# Designing a minibinder for a bacterial DUF3303 protein

The target is a bacterial DUF3303 domain-containing protein.

Target sequence: MDRYLIVSPHTVEECKKAIHQVHALGYITHFDWGCAVGDHTGWAIIEADSEAEALLVVPSFERPKARAVRLKKFSPEEVRGMHAAS

Its site is mostly helical, spanning His20 to Thr29 and Glu53 to Arg63, with a strand contributing Ile46 to Ala48.

Starting 93-residue minibinder: MEELLEELINVWMKGYDLYYDGLYNSKEYKKAIKLEEKILKRAKKLGIITESEIKKIKRNPAYFSDDPKATLEAIIVRGKLLNRLEERIKEEQ

Predicted complex (target, then binder):
Amino acid sequence: MDRYLIVSPHTVEECKKAIHQVHALGYITHFDWGCAVGDHTGWAIIEADSEAEALLVVPSFERPKARAVRLKKFSPEEVRGMHAAS
Amino acid sequence: MEELLEELINVWMKGYDLYYDGLYNSKEYKKAIKLEEKILKRAKKLGIITESEIKKIKRNPAYFSDDPKATLEAIIVRGKLLNRLEERIKEEQ
């Protein structure tokens, strides 16, 4: 399984429906929302076996606009190795 | 199909709220779980969820926010069911 950043944009008119469906799915505490600052996007970090599987946590009406970004977490040790090589 | 979709969303939100408030031993929570089971059996009769998928929802409730693997399985099945319902609603339009 890999870690994915879910990026799920929606319109202001869609905000309530998106939040309600994520709540109904049981995942509301894992999503962060930009609505308070006018950025109508939901974000979550999840573990999944593929991008397509990760996107299933996004309500279907928003899924065509959503994307899942595979993430890498760097340790301090890995970063030191980069600097040593350059 | 619209009624089934609305019933399912409402019962899942209610169950989540009761669980989140610590009321998972309450009569209200047990009633919500029984109602969810009834709704899911109706969805099974319509061919939009399987018995195996119902078991995944029941075994791995999406309410456990600090176990992401168990939560993800239930969320995936819930999301698939909502998607199938929305597809059926569009076909009926």

All structures and outcomes here are computed predictions, untested by experiment. Each step makes substitutions in the template, the best binder so far, and is compared with it.

## Tyr16 to Pro

Problem: What does Tyr16 to Pro do in binder helix 1?

Solution: It gives a predicted loss. Tyrosine lies against target His23, Gly26 and Ile28, whereas the variant cannot be placed reliably. Proline removes the ring and probably disturbs the helix.

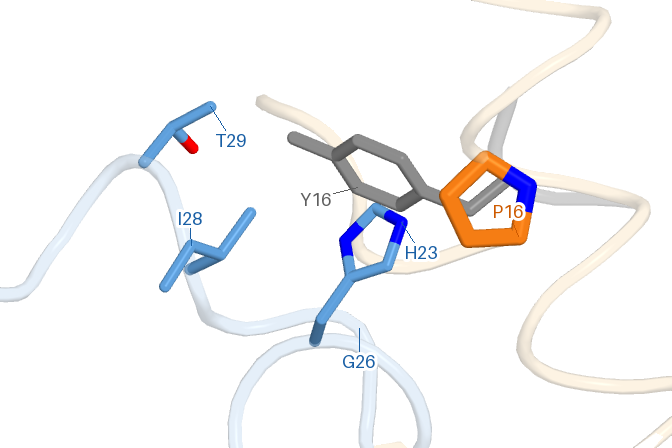
Tyr16 to Pro, with the old side chain gray, the new one orange, and target His23, Gly26, Ile28 and Thr29 blue. In every panel, a dashed line is a polar contact in that particular model; some don't hold up in repeat predictions, and the text doesn't count them.

## Met13 to Phe, Leu82 to Phe

Problem: How do Met13 to Phe in helix 1 and Leu82 to Phe in helix 4 fare together?

Solution: They are predicted to destabilize the complex. Methionine touches target His20, His23 and Ala24, and leucine meets target Leu25. With both rings present, the binding arrangement becomes uncertain, and either could be responsible.

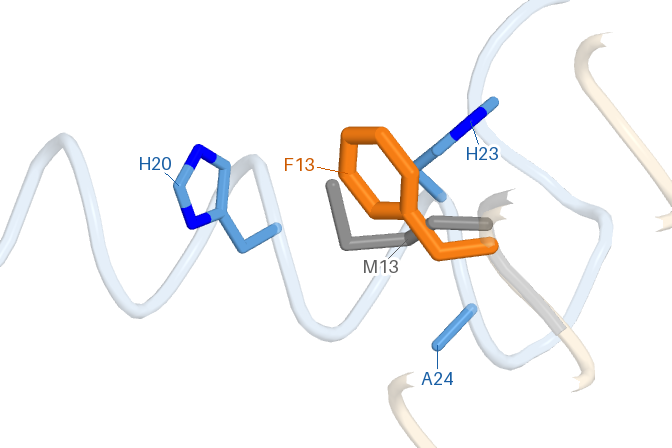
Met13 to Phe beside target His20, His23 and Ala24.

## Met13 to Phe

Problem: What about Met13 to Phe alone?

Solution: The prediction is essentially unchanged, so the template stays. The ring keeps methionine's partners. Binder Asp17 and Tyr20 gain contacts, while Ile9, Arg78 and Leu82 lose some. This implicates Leu82 to Phe in the previous loss, at least in that pairing.

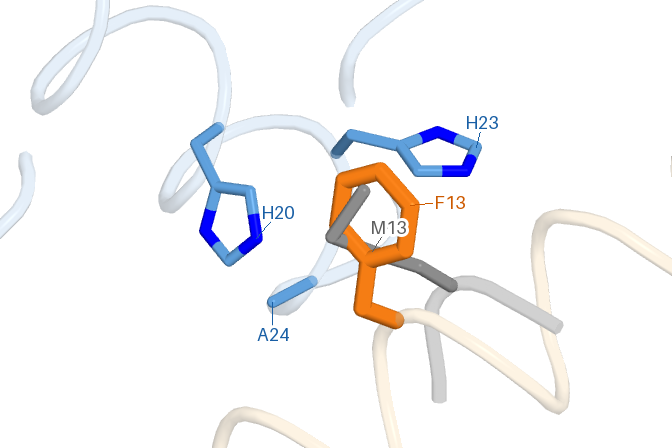
Met13 to Phe with target His20, His23 and Ala24.

## Leu72 to Asp

Problem: What follows from Leu72 to Asp in helix 4?

Solution: A loss is predicted, with no dependable placement. Leucine only grazes target Met1, Ile46, Glu47, Ala48 and Val57, but a negative charge may be unwelcome among nonpolar groups and a glutamate.

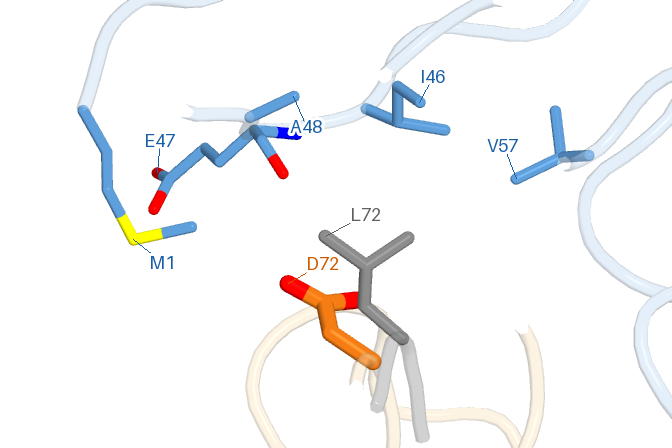
Leu72 to Asp, overlaid on the earlier pose, near target Ile46, Glu47 and Val57.

## Tyr16 to Pro, Thr71 to Ile

Problem: What happens when Tyr16 to Pro accompanies Thr71 to Ile in helix 4?

Solution: The pair brings a predicted loss and an unresolved interface. Threonine has no consistent target partner. Proline, already unfavorable alone, could account for the result.

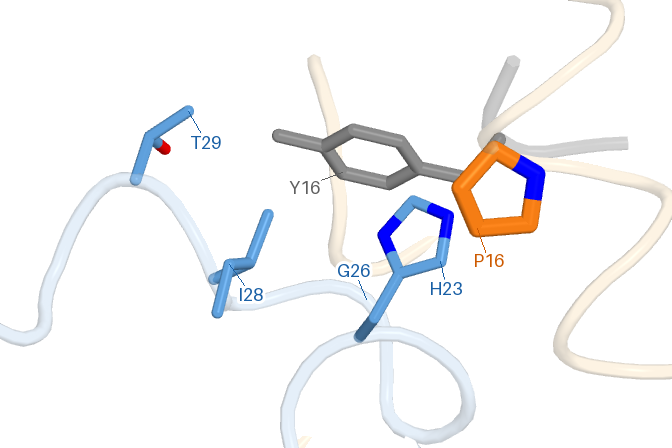
Tyr16 to Pro near target His23, Gly26, Ile28 and Thr29.

## Arg78 to Asn

Problem: How does Arg78 to Asn in helix 4 fare?

Solution: It is predicted to destabilize the complex. Arginine hydrogen-bonds to the target's Ala24 backbone and rests against Leu25. Asparagine may be too short to do either, and no clear binding arrangement emerges.

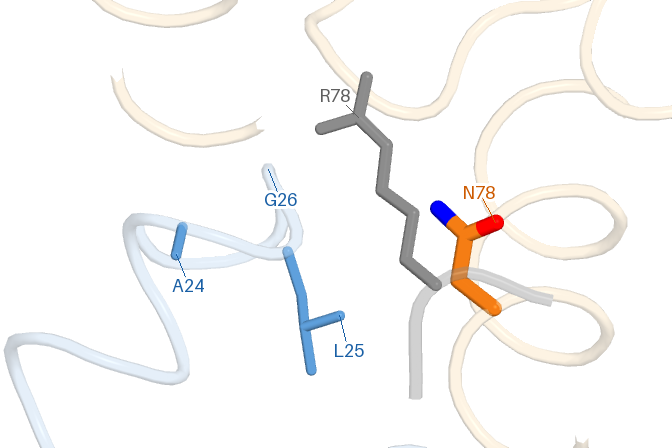
Arg78 to Asn beside target Ala24, Leu25 and Gly26.

## Ile76 to Phe

Problem: What does Ile76 to Phe do in helix 4?

Solution: A predicted gain makes this the template. Isoleucine meets only target Glu53, while phenylalanine also reaches Ile46, Leu56 and Val57, probably filling this hydrophobic patch better. Binder Tyr20 and Leu72 gain contacts with target His23 and Ile46, respectively, although binder Tyr16 and Ile75 lose some packing and Arg78 loses its hydrogen bond.

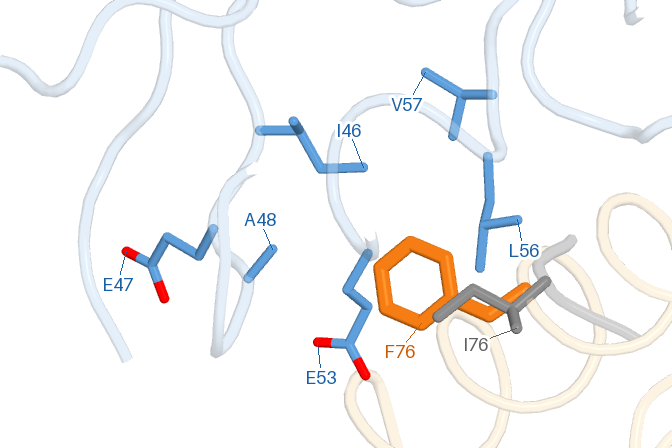
Ile76 to Phe among target Ile46, Glu53, Leu56 and Val57.

## Asp17 to Asn, Leu72 to Tyr

Problem: What comes of Asp17 to Asn in helix 1 with Leu72 to Tyr?

Solution: The result is a predicted loss. Asparagine keeps the hydrogen bond to target His23. Tyrosine trades target Ile46 for Tyr27 and Glu47, hydrogen-bonding to Tyr27. Lost packing by binder Met13, Tyr20 and Arg78 may outweigh that bond, but neither substitution is isolated.

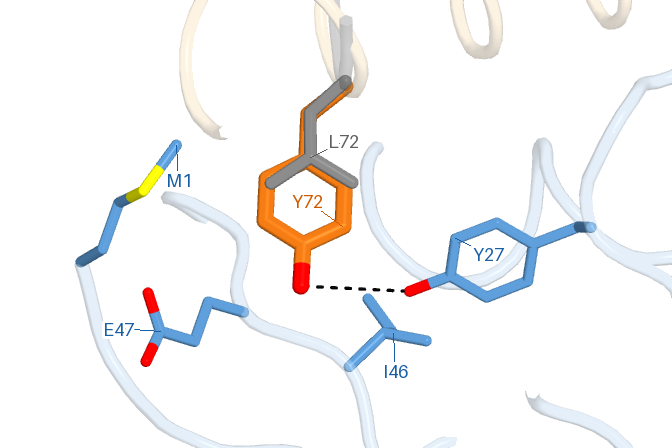
Leu72 to Tyr near target Tyr27, Ile46 and Glu47.

## Tyr16 to Gln, Asn83 to Gln

Problem: How does Tyr16 to Gln combine with Asn83 to Gln in helix 4?

Solution: Predicted stability holds level, and the template stays. Binder Gln16 keeps target His23 but loses Gly26, while binder Gln83 preserves asparagine's hydrogen bond to target Arg63, as suits a similar amide.

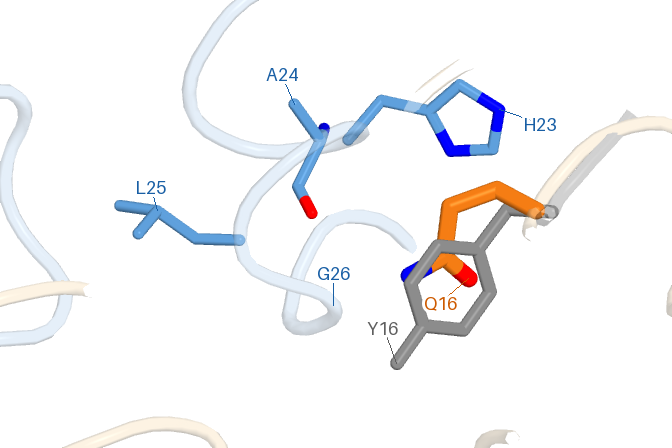
Tyr16 to Gln beside target His23 through Gly26.

## Met13 to Asp

Problem: What is the effect of Met13 to Asp?

Solution: It is predicted to destabilize the complex. Aspartate hydrogen-bonds to the target's His23 and Ala24 backbone but gives up packing against His20 and His23. Binder Tyr20 also loses target His23. Covering the histidines seems to matter more than adding polar bonds.

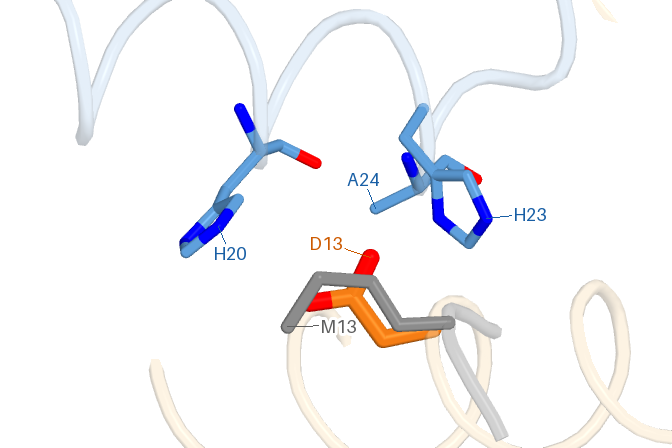
Met13 to Asp with target His20, His23 and Ala24.

## Tyr16 to Met, Tyr63 to Pro

Problem: What happens with Tyr16 to Met plus Tyr63 to Pro in a binder loop?

Solution: The predicted gain is large, and both enter the template. Methionine keeps target His23 and Gly26 and adds Ala24. Proline retains tyrosine's contact with target Gly26, and binder Ile75 picks up target Leu25. Flexible methionine may fit more closely while proline steadies the loop, but their contributions cannot be separated.

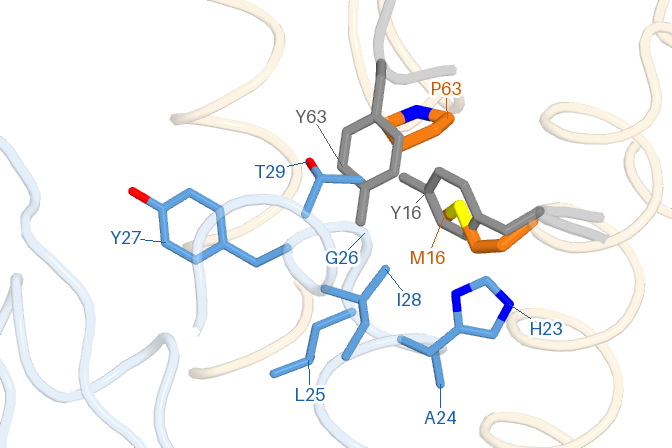
Tyr16 to Met and Tyr63 to Pro along target His23 through Thr29.

## Met16 to Pro

Problem: How does this template respond to Met16 to Pro?

Solution: A large loss is predicted. Methionine's fit against target His23, Ala24 and Gly26 gives way to an uncertain placement. Lacking a backbone amide hydrogen, proline probably disrupts helix 1.

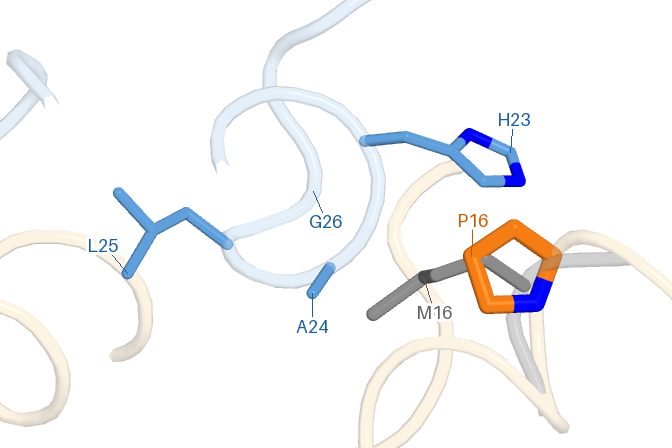
Met16 to Pro beside target His23 through Gly26.

## Ile9 to Arg, Leu82 to Met

Problem: What follows from Ile9 to Arg in helix 1 with Leu82 to Met?

Solution: Together they are predicted to destabilize the complex greatly. Arginine keeps target Gln21 but loses Ala24, and methionine leaves target Leu25, merely brushing Ser60. Binder Ile75 and Arg78 also leave that leucine, though Trp12 reaches it. Poorer nonpolar packing may be the cause, with each substitution's share unknown.

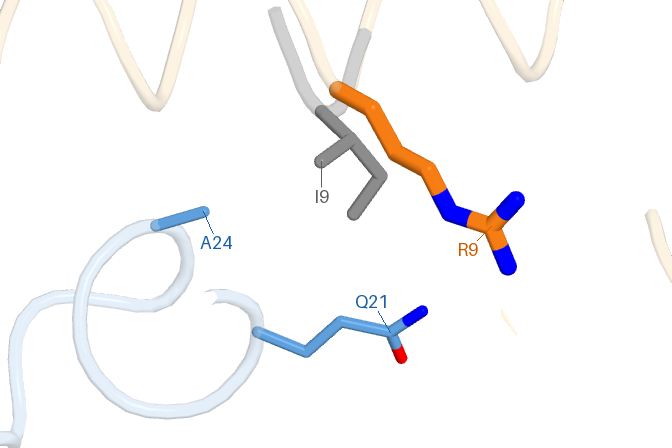
Ile9 to Arg near target Gln21 and Ala24.

## Phe76 to Pro

Problem: What does Phe76 to Pro do?

Solution: It causes a large predicted loss, leaving no trustworthy pose. Proline removes the ring covering target Ile46, Glu53, Leu56 and Val57 and may also kink helix 4.

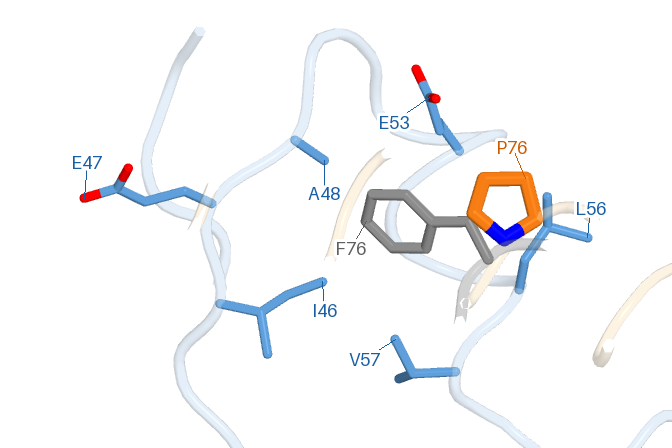
Phe76 to Pro among target Ile46, Glu53, Leu56 and Val57.

## Lys80 to Gln

Problem: How does Lys80 to Gln in helix 4 fare?

Solution: The predicted loss is large. Both side chains touch target Leu56, while target Leu25 exchanges binder Ile75 and Arg78 for Trp12. These shifts do not readily explain so large an effect, though the missing positive charge may matter.

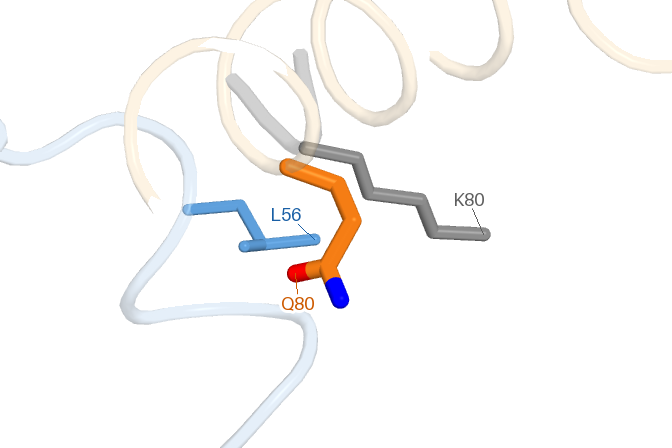
Lys80 to Gln beside target Leu56.

## Met13 to Phe

Problem: What does Met13 to Phe do in the current template?

Solution: It is predicted to stabilize the complex and is kept. The ring retains target His20, His23 and Ala24, and binder Glu86 regains packing against target Ser60, while binder Ile9, Ile75 and Arg78 lose some packing. An aromatic face may suit the histidines, but the contacts leave unclear why this previously neutral substitution now helps.

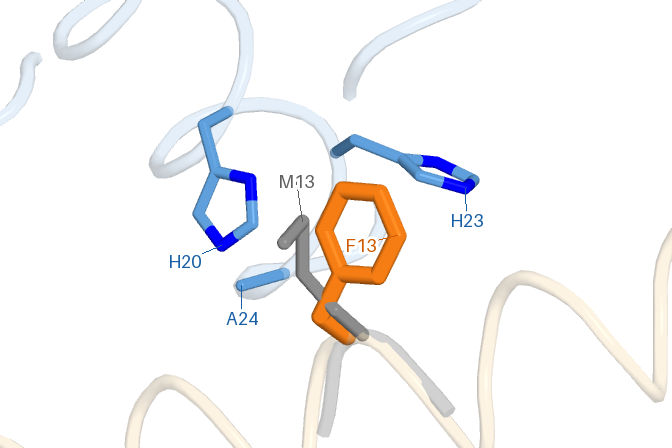
Met13 to Phe against target His20, His23 and Ala24.

## What the target wants from a binder

The best design carries Met13 to Phe, Tyr16 to Met, Tyr63 to Pro and Ile76 to Phe, giving a large predicted gain over the start and a confidently modelled interface.

Final sequence: MEELLEELINVWFKGMDLYYDGLYNSKEYKKAIKLEEKILKRAKKLGIITESEIKKIKRNPAPFSDDPKATLEAIFVRGKLLNRLEERIKEEQ

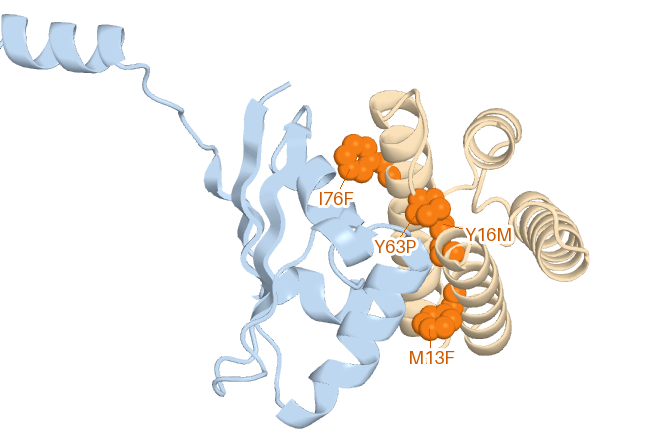
The final complex, with the target pale blue, the binder pale orange and substituted side chains as orange spheres.

The predictions favor hydrophobic coverage of two target patches. Around target His20, His23, Ala24 and Gly26, they favor aromatic Phe13 in a binder that also pairs flexible Met16 with loop Pro63. Over target Ile46, Leu56 and Val57, they favor the binder's Phe76 ring, with nonpolar Leu72 alongside.

They also favor keeping binder Lys80 at target Leu56, and probably binder Ile9 and Leu82 at target Gln21 and Leu25. Polar binder residues Asp17, Asn83 and Glu86 supply hydrogen bonds to target His23, Arg63 and Ser60, respectively.

In the binder, the predictions disfavor proline at helical positions 16 and 76, aspartate at 13 or 72, glutamine at 80 and, at least in the starting design, asparagine at 78.